The target is the MaoC-like domain-containing protein from Diplodia seriata, and the binder is an antibody Fv, with each chain numbered sequentially as shown.

Target sequence: MFDIRPKHPPDFTHTLVPTPSLLFRYSALTFNAHAIHLDPHYCRTVEGHRNLLFHGPLSFSLLATLLQNNLPPGRRIAQLEYRNLAPLYCDEPVKLCGRKADTSPSNGKSGGKGDKYEVWAETPEGGLAVKGTAYVIAA

Starting design, heavy chain then light chain: VH: QVQLVQSGAEVKKPGSSVKVSCKASGGTFSNYYISWVRQAPGQGLEWMGGIIPKFDLTNYAQKFQGRVTITADESTSTAYMELSSLRSEDTAVYYCARAAIDVSSFYFDYWGRGTLVTVSS VL: DIQMTQSPSTLSASVGDRVTITCRASEGIINYLAWYQQKPGKAPKLLIYKASSLQSGVPSRFSGSRSGTEFTLTISSLQPDDFATYYCQQYFSLPFTFGGGTKVEIK

Folding the sequences together gives this model.
Amino acid sequence: MFDIRPKHPPDFTHTLVPTPSLLFRYSALTFNAHAIHLDPHYCRTVEGHRNLLFHGPLSFSLLATLLQNNLPPGRRIAQLEYRNLAPLYCDEPVKLCGRKADTSPSNGKSGGKGDKYEVWAETPEGGLAVKGTAYVIAA
Amino acid sequence: QVQLVQSGAEVKKPGSSVKVSCKASGGTFSNYYISWVRQAPGQGLEWMGGIIPKFDLTNYAQKFQGRVTITADESTSTAYMELSSLRSEDTAVYYCARAAIDVSSFYFDYWGRGTLVTVSS
Amino acid sequence: DIQMTQSPSTLSASVGDRVTITCRASEGIINYLAWYQQKPGKAPKLLIYKASSLQSGVPSRFSGSRSGTEFTLTISSLQPDDFATYYCQQYFSLPFTFGGGTKVEIK
Repeated sequence: MFDIRPKHPPDFTHTLVPTPSLLFRYSALTFNAHAIHLDPHYCRTVEGHRNLLFHGPLSFSLLATLLQNNLPPGRRIAQLEYRNLAPLYCDEPVKLCGRKADTSPSNGKSGGKGDKYEVWAETPEGGLAVKGTAYVIAA
Repeated sequence: QVQLVQSGAEVKKPGSSVKVSCKASGGTFSNYYISWVRQAPGQGLEWMGGIIPKFDLTNYAQKFQGRVTITADESTSTAYMELSSLRSEDTAVYYCARAAIDVSSFYFDYWGRGTLVTVSS
Repeated sequence: DIQMTQSPSTLSASVGDRVTITCRASEGIINYLAWYQQKPGKAPKLLIYKASSLQSGVPSRFSGSRSGTEFTLTISSLQPDDFATYYCQQYFSLPFTFGGGTKVEIK
């Protein structure tokens, strides 16, 4: 699998092991019954994946939650953009990560948008499965 | 439909550096994996590295680690590849290419026309 | 690194012939393989992705298949426009690697 590694250590993390029941509940809540989240046989025989796939939108939601829970009081997420790079699998560890980016106000790129944070999800092997950028402002 | 427009041919002396540009027009740029692939005269294709501009997420082939720097400017939709300490064996056509957007889809569906870099004394 | 061994290096065929080009990966890459066509003086052009999916705008005489770590590009009825060099590429893991190329010459 394409195995880009994170450039920087995280400031905060949370690791979870997705279960079939988690994926089922998320599919039910979002009206997404795609077999890649529900049927391991389909994943292996049709898609060539070793197990059920973790939902891209759930990864986004969990990364946003991780970030919000680690912000100073009175701060909120104004923007969050992300890209899925590699699949994440049921029954395997997913490490959710975040850090405050070292952005100089003199550069101007994040000064009008708020403080810049990086978020990402790692595969069990330590590769990047999801990469995101957030901007954080006063609530 | 995106087009990747590369800077013009360059002639360089050994030991110098070259910086090749790749501007995306007619499509989006920043969230895509942009790669650099070179081809020496009469030779095959060699992947050098790539970048996702939005996240400044870079990778380099080990062969070029320490000599190549890939950067991007989102405001101009332009990627750059700088190769330092040039040698005669670096004479090649340098292509930029854009990978597909889907997960694990690092095949290149759009290519620039290439930039010939000639290294001679 | 995953080595891509491409054969033959050169192939001569007549218009109308069925042409087969083979690429073997040094380790398992699932279906993360692409095929490119390159004509002299031009950039490569994507033909096939995911081992067997035909890129939009590519003639249906091109097809790809996989058996384990062996991948095949087939041109069912060679046309004059198909004179070119063909490359496979794995995108399973970094660094991305290409086969050595197959030059198809029209008799």

Every structure and every binding outcome below comes from computation; none has been measured.

## Trial 1: heavy-chain N31L, light-chain L94W

Flag on N to L at heavy-chain position 31 together with L to W at light-chain position 94: possible affinity loss, predicted to be large. In the starting design, heavy-chain N31 in CDR-H1 lies against target R83 and hydrogen-bonds to it through its backbone. Light-chain L94 in CDR-L3 rests on target F2. The mutant's modelled pose is too uncertain to give new contacts. One plausible reason is that leucine offers nothing polar to the charged R83, but the two mutations cannot be separated. The starting design remains the working design.

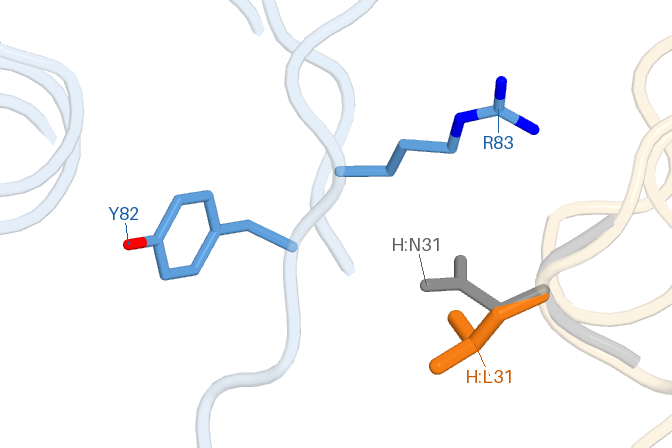
Heavy-chain N31L near target residues Y82 and R83, with the old side chain in gray, the new one in orange and the target in blue, the variant laid onto the earlier design's pose. Each close-up shows one of several predicted models, with close polar atoms joined by dashes; the discussion ignores those that don't recur across predictions.

## Trial 2: heavy-chain Y33F, heavy-chain F106Y

Y to F at position 33 and F to Y at position 106, both in the heavy chain, produce tighter predicted binding than the starting design. In CDR-H1, Y33 had only marginal contact with target R83; F33 now packs against target F2. In CDR-H3, F106 already touched F2; Y106 keeps that contact, adds L85, and its side chain hydrogen-bonds to the L85 backbone. The added hydroxyl probably helps by satisfying a polar group that phenylalanine cannot.

The surroundings shift too. Heavy-chain N59 gains a side-chain hydrogen bond to the D3 backbone, and light-chain I30 reaches H49. Heavy-chain I52 moves from R83 to F2, N31 loses its backbone hydrogen bond to R83, and F55 loses Y82. The gain belongs to the pair, and this mutant becomes the working design.

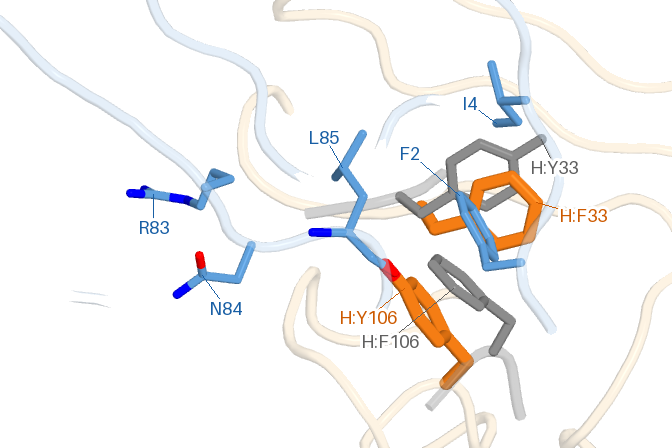
Heavy-chain F106Y and Y33F, with target residues F2, I4, R83, N84 and L85.

## Trial 3: heavy-chain F55T, light-chain L94M

The affinity of the mutant carrying F to T at heavy-chain position 55 and M in place of L at light-chain position 94 is predicted to come out far behind the working design. Heavy-chain F55, in CDR-H2, covers target R83 and K131. Light-chain L94 packs on F2 and pairs backbone to backbone with M1. No reliable arrangement emerges for the mutant, so its contacts stay unknown. Threonine is smaller than phenylalanine and has no aromatic ring, which may leave the two basic residues less well covered. Methionine's share is unresolved, and the working design stands.

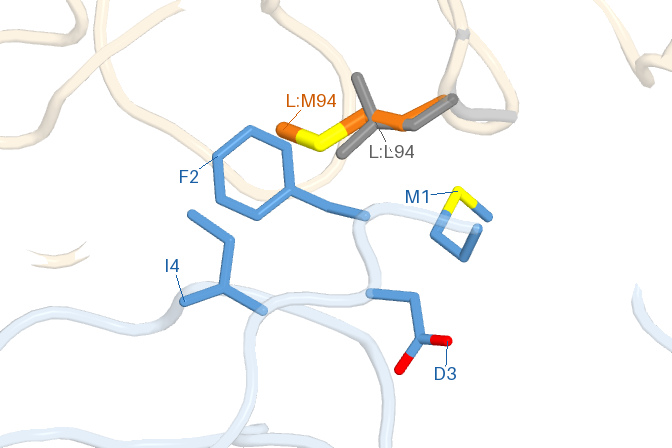
Light-chain L94M near target residues M1, F2, D3 and I4, the variant laid onto the earlier design's pose.

## Trial 4: heavy-chain Y106F, light-chain I30S

As long as Y to F at heavy-chain position 106 and I to S at light-chain position 30 are included, the binder is expected to underperform the working design by a wide margin. Y106 contacts target F2 and L85 and hydrogen-bonds to the L85 backbone. Light-chain I30, in CDR-L1, packs on E47, G48 and H49. The mutant's pose is not dependable enough to show what replaces these contacts. Phenylalanine has no hydroxyl to make the hydrogen bond, and serine is smaller and less greasy than isoleucine; either could contribute. The working design is unchanged.

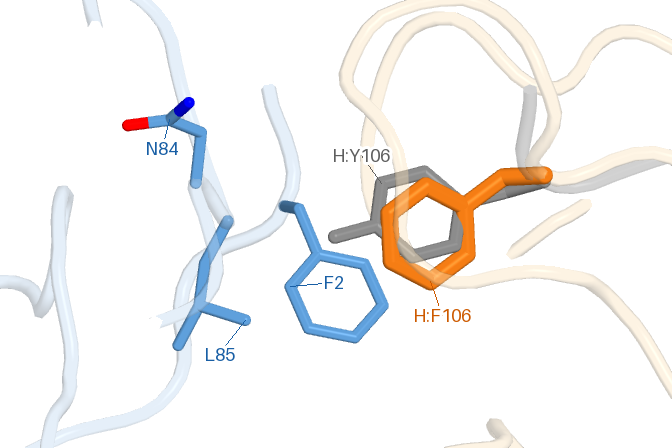
Heavy-chain Y106F near target residues F2, N84 and L85, the variant laid onto the earlier design's pose.

## Trial 5: heavy-chain Y106N

With Y to N at heavy-chain position 106 in place, predicted binding falls sharply. This mutation stands alone, so the loss can be assigned to it. The tyrosine it replaces packs on target F2 and L85 and bonds to the L85 backbone. The model gives no trustworthy pose for the asparagine. Asparagine is polar but small and lacks a ring, so a likely reason is that polarity alone cannot replace the aromatic surface. Y106 stays in the working design.

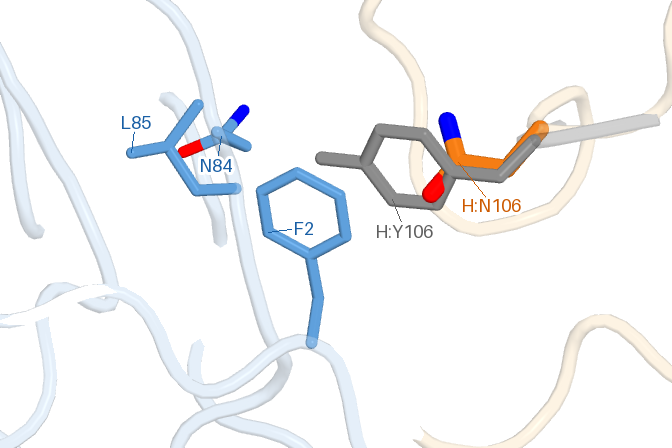
Heavy-chain Y106N near target residues F2, N84 and L85, the variant laid onto the earlier design's pose.

## Trial 6: heavy-chain F33N, heavy-chain F55W

Flag on F to N at position 33 with F to W at position 55, both in the heavy chain: possible affinity loss, again predicted to be large. F33 had been packing on target F2, and F55 on R83 and K131. The mutant's contacts cannot be read with confidence. Asparagine is a poor match for the hydrophobic F2, while tryptophan, though aromatic, is bulkier than phenylalanine and may not fit. The trial cannot say which matters more. The working design keeps both phenylalanines.

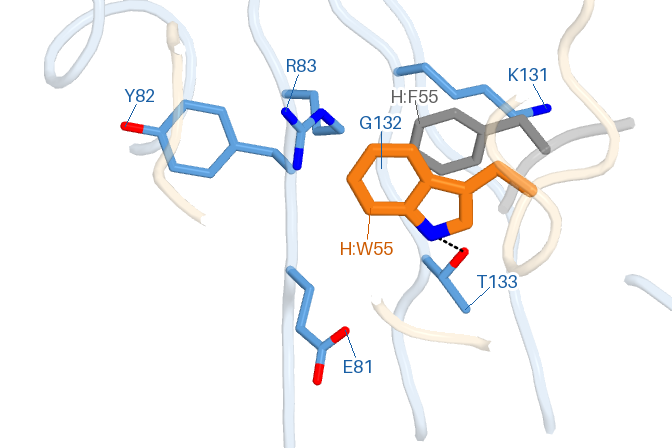
Heavy-chain F55W, with target residues E81, Y82, R83, K131, G132 and T133.

## Trial 7: heavy-chain N31D

N to D at heavy-chain position 31, compared with the working design, produces tighter predicted binding. The asparagine merely packed on target R83; the aspartate forms a salt bridge with it. Opposite charges explain this simply, and no other mutation shares the credit. One less favorable change appears: heavy-chain K54 now sits close to R83, positive near positive. The prediction still favors the mutant overall, so D31 enters the working design.

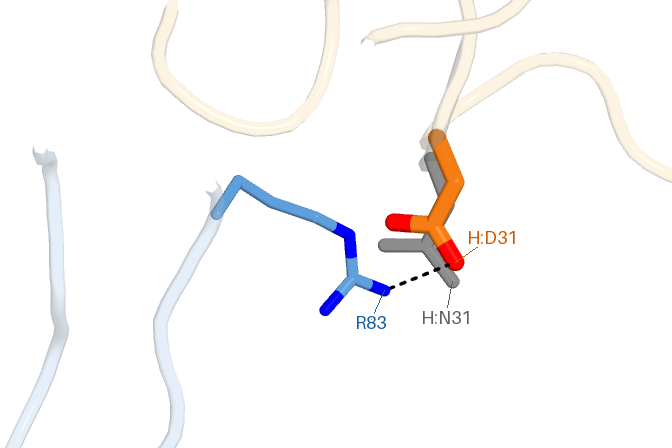
Heavy-chain N31D beside target residue R83.

## Trial 8: heavy-chain I52H, light-chain F96P

The affinity of the mutant with I to H at heavy-chain position 52 and F to P at light-chain position 96 is predicted to come out behind the working design. In CDR-H2, I52 packed on target I4, whereas H52 lies against R83. In CDR-L3, F96 packed on F2, but P96 holds no lasting contact with the target. Losing the aromatic ring at 96 may be part of the cost. The whole pose also changes, so the contacts do not isolate a cause. The working design is kept.

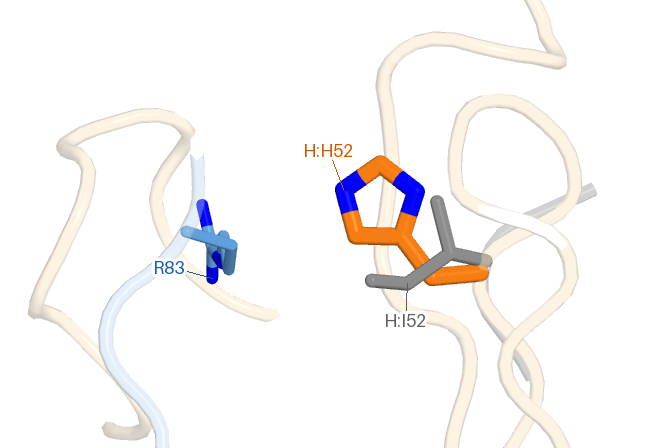
Heavy-chain I52H near target residue R83, the old binder laid onto the new pose.

## Trial 9: heavy-chain D31K, heavy-chain I101V

As long as D to K at position 31 and I to V at position 101 of the heavy chain are included, the binder is predicted to underperform the working design badly. D31 had a salt bridge with target R83; K31 still touches R83 but brings a matching positive charge. In CDR-H3, I101 packed on R83, while the smaller V101 contacts L85 instead. Light-chain L94 also loses its backbone pairing with M1. Charge repulsion at 31 is a likely contributor, though valine's effect is not separated. D31 and I101 remain.

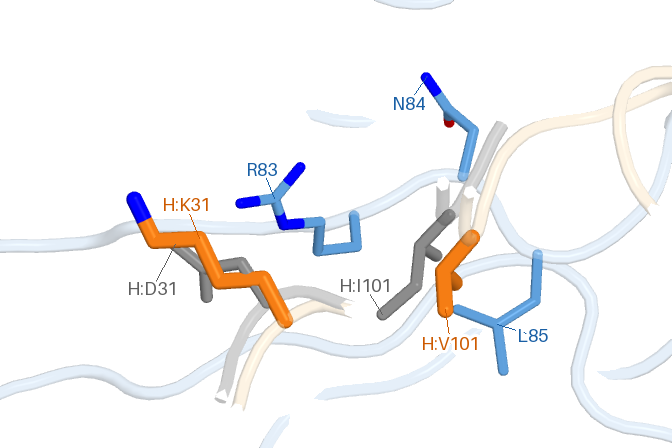
Heavy-chain I101V and D31K, with target residues R83, N84 and L85.

## Trial 10: heavy-chain Y106W

With Y to W at heavy-chain position 106 in place, predicted binding stays about level. Tryptophan keeps everything the tyrosine did here: packing on target F2 and L85, and a side-chain hydrogen bond to the L85 backbone. Both residues combine an aromatic ring with a polar group, which probably explains the near tie. Heavy-chain F33 does lose its contact with F2, without a clear predicted penalty. With no gain to carry forward, the working design retains Y106.

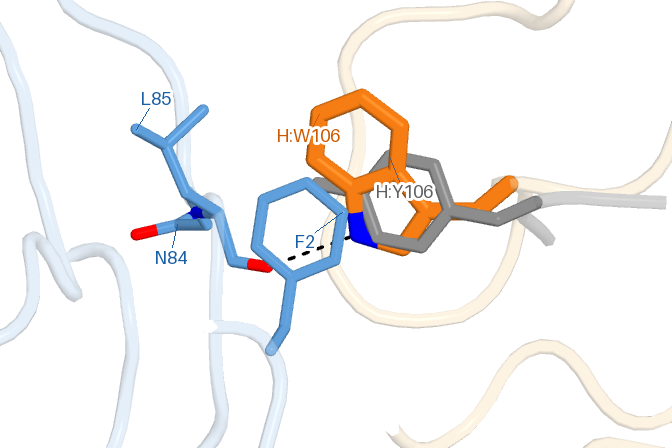
Heavy-chain Y106W, with target residues F2, N84 and L85.

## Trial 11: heavy-chain N59I

Flag on N to I at heavy-chain position 59: possible affinity loss, by the model's estimate. N59, in CDR-H2, hydrogen-bonds through its side chain to the backbone of target D3. I59 packs on I4 instead. Isoleucine's side chain cannot hydrogen-bond, so the new hydrophobic contact may not repay the lost polar one. The pose also changes, which limits how much this one contact can explain. N59 stays in the working design.

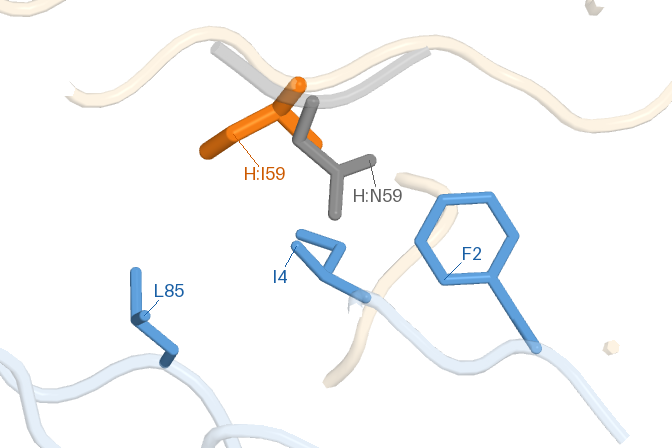
Heavy-chain N59I near target residues F2, I4 and L85, the old binder laid onto the new pose.

## Trial 12: heavy-chain V103F, light-chain I30V

V to F at heavy-chain position 103 and I to V at light-chain position 30 together produce tighter predicted binding than the working design. In CDR-H3, V103 packed on target N84, A86 and P87. F103 holds those and adds L53 and L85, plus a backbone-to-backbone hydrogen bond with N84. Light-chain V30 keeps its predecessor's contacts with G48 and H49.

Nearby, heavy-chain F55 gains G132, N59 gains I4, and light-chain N31 pairs backbone to backbone with E47, while heavy-chain I52 loses I4. The larger phenylalanine plausibly covers more hydrophobic surface, but the gain is shared by the pair. Both mutations join the working design.

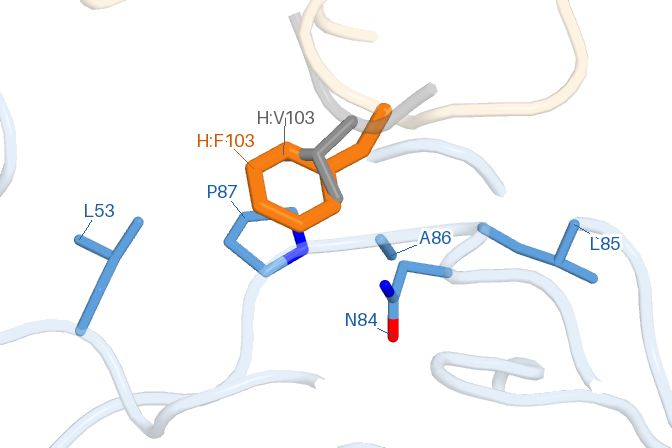
Heavy-chain V103F, with target residues L53, N84, L85, A86 and P87.

## Trial 13: heavy-chain F55V

The affinity of the mutant with F to V at heavy-chain position 55 is predicted to come out far behind the working design. F55 spans target R83, K131 and G132; V55 reaches only K131. Valine is smaller and not aromatic, a likely reason for the lost coverage. Two light-chain backbone pairings also disappear, N31 with E47 and L94 with M1. As the only mutation made, F55V accounts for the predicted loss. F55 is retained.

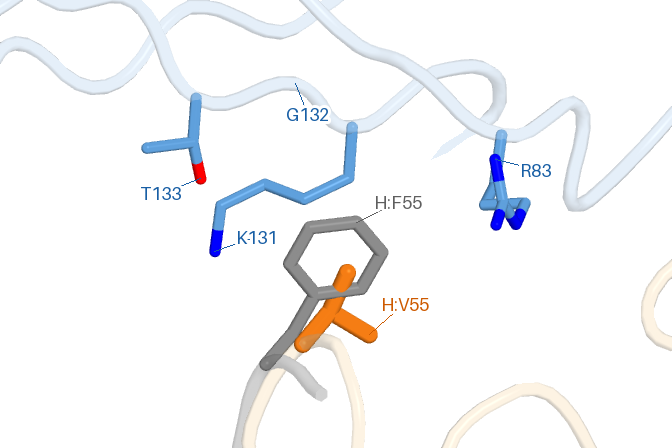
Heavy-chain F55V, with target residues R83, K131, G132 and T133.

## Trial 14: heavy-chain I101S, light-chain F96L

As long as I to S at heavy-chain position 101 and F to L at light-chain position 96 are included, the binder is expected to fall far short of the working design. I101 packed on target R83; S101 hydrogen-bonds to it instead. Light-chain F96 packed on F2, and L96 has no stable target contact. Heavy-chain D31 gains packing on R83, but Y106 loses L85. Serine's smaller, polar side chain may give too little packing, and the missing ring at 96 may also hurt. The working design does not change.

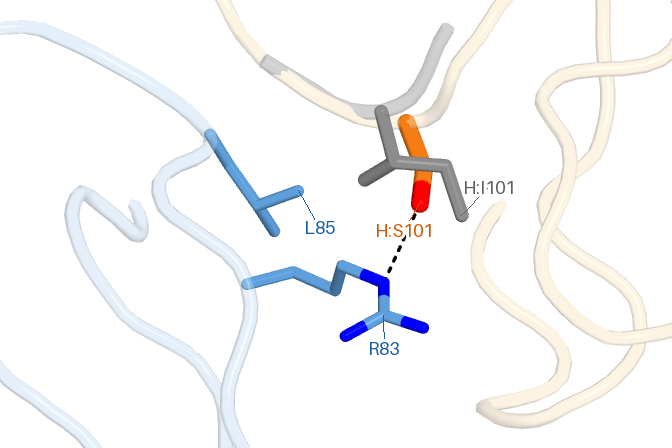
Heavy-chain I101S, with target residues R83 and L85.

## Trial 15: heavy-chain D31Q, heavy-chain I101L

With D to Q at position 31 and I to L at position 101 of the heavy chain in place, predicted binding falls. Q31 replaces the salt bridge to target R83 with a hydrogen bond. L101 still packs on R83 and adds L85. Meanwhile, heavy-chain F55 loses G132 and Y106 loses L85. Glutamine is neutral, so giving up the charge pairing is a reasonable suspect, although leucine's effect is not isolated. D31 and I101 stay.

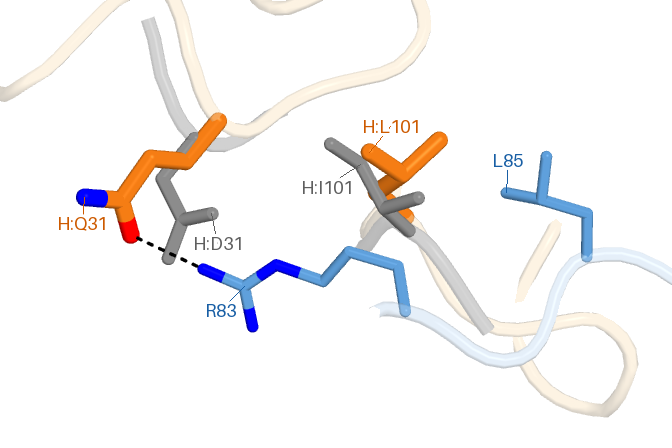
Heavy-chain I101L and D31Q, with target residues R83 and L85.

## Trial 16: heavy-chain D102L, heavy-chain F103Q

Flag on D to L at position 102 with F to Q at position 103, both in the heavy chain: possible affinity loss, predicted to be large. D102 was only marginally in contact with target N84, and L102 has no settled contact. F103 gives up far more: packing on L53, N84, L85, A86 and P87, and its backbone pairing with N84. Q103 replaces none of it. Heavy-chain S104 gains a side-chain hydrogen bond to the L85 backbone and F33 gains I4, but F55, Y106 and light-chain V30 each lose a contact. A polar glutamine probably suits this largely hydrophobic patch poorly. The working design keeps D102 and F103.

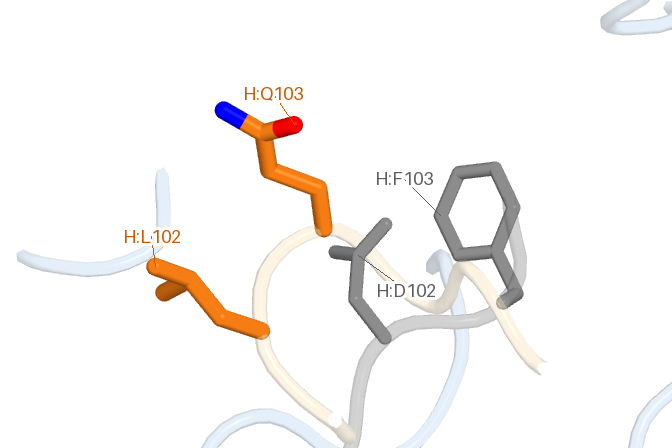
Heavy-chain F103Q and D102L, the old binder laid onto the new pose, with no target residue close enough to be drawn.

## Trial 17: heavy-chain L57F

L to F at heavy-chain position 57, compared with the working design, produces much looser predicted binding. L57, in CDR-H2, packs on target I4, K7 and L128; F57 keeps only I4. Light-chain F92 gains packing on M1, but heavy-chain F55, N59 and Y106 lose G132, I4 and L85 respectively. The bulkier ring may simply fit less well than leucine. This mutation is alone, so the predicted loss is its own. L57 remains.

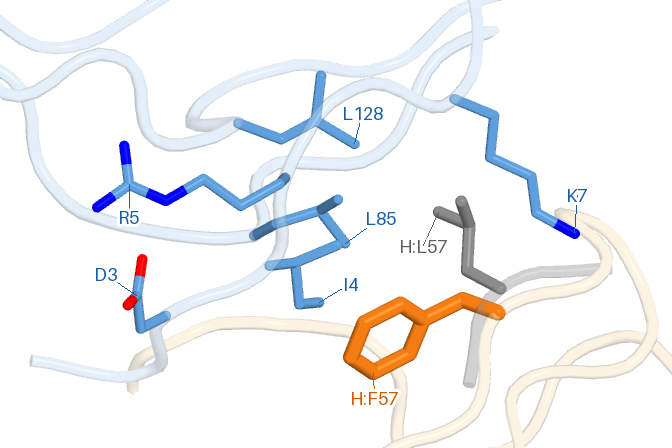
Heavy-chain L57F, with target residues D3, I4, R5, K7, L85 and L128.

## What this target wants from a binder

The best design overall is the one reached in trial 12. It carries heavy-chain N31D, Y33F, V103F and F106Y and light-chain I30V, and it is predicted to bind far better than the starting design.

Final design, heavy chain then light chain: VH: QVQLVQSGAEVKKPGSSVKVSCKASGGTFSDYFISWVRQAPGQGLEWMGGIIPKFDLTNYAQKFQGRVTITADESTSTAYMELSSLRSEDTAVYYCARAAIDFSSYYFDYWGRGTLVTVSS VL: DIQMTQSPSTLSASVGDRVTITCRASEGIVNYLAWYQQKPGKAPKLLIYKASSLQSGVPSRFSGSRSGTEFTLTISSLQPDDFATYYCQQYFSLPFTFGGGTKVEIK

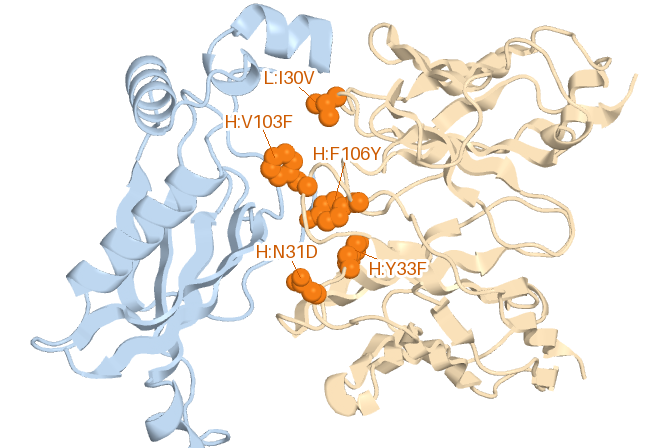
The whole final complex, with the target in pale blue, the binder in pale orange and the side chains that differ from the start as orange spheres.

The predictions favor a negative charge at heavy-chain position 31, facing target R83. Aspartate beats asparagine on its own evidence; leucine, lysine and glutamine also fare worse, though each came with a partner.

At heavy-chain position 106, they favor an aromatic side chain that can also hydrogen-bond to the L85 backbone. Tyrosine and tryptophan come out about even, and asparagine fails alone. Phenylalanine's weakness is suggested only by paired changes.

In CDR-H2, the predictions favor phenylalanine at 55 over R83 and K131, leucine at 57 against I4, K7 and L128, and asparagine at 59 for the D3 backbone. Valine at 55, phenylalanine at 57 and isoleucine at 59 each lose ground alone. K54 with E81 and D56 with K7 add salt bridges in the final model, but neither was varied.

Other preferences are more tentative, because the evidence comes from paired mutations. They include a large hydrophobic residue at heavy-chain 103 over L53 to P87, isoleucine at 101 near R83, and phenylalanine at 33 near F2. On the light chain, they include leucine at 94 and phenylalanine at 96 for F2, and a small hydrophobic residue at 30 beside G48 and H49.

What the predictions advise against is positive charge facing R83, shrinking the aromatic residues at heavy-chain 55 and 106, and assuming that a bigger side chain always helps: extra size accompanies a gain at 103 but costs binding at 57.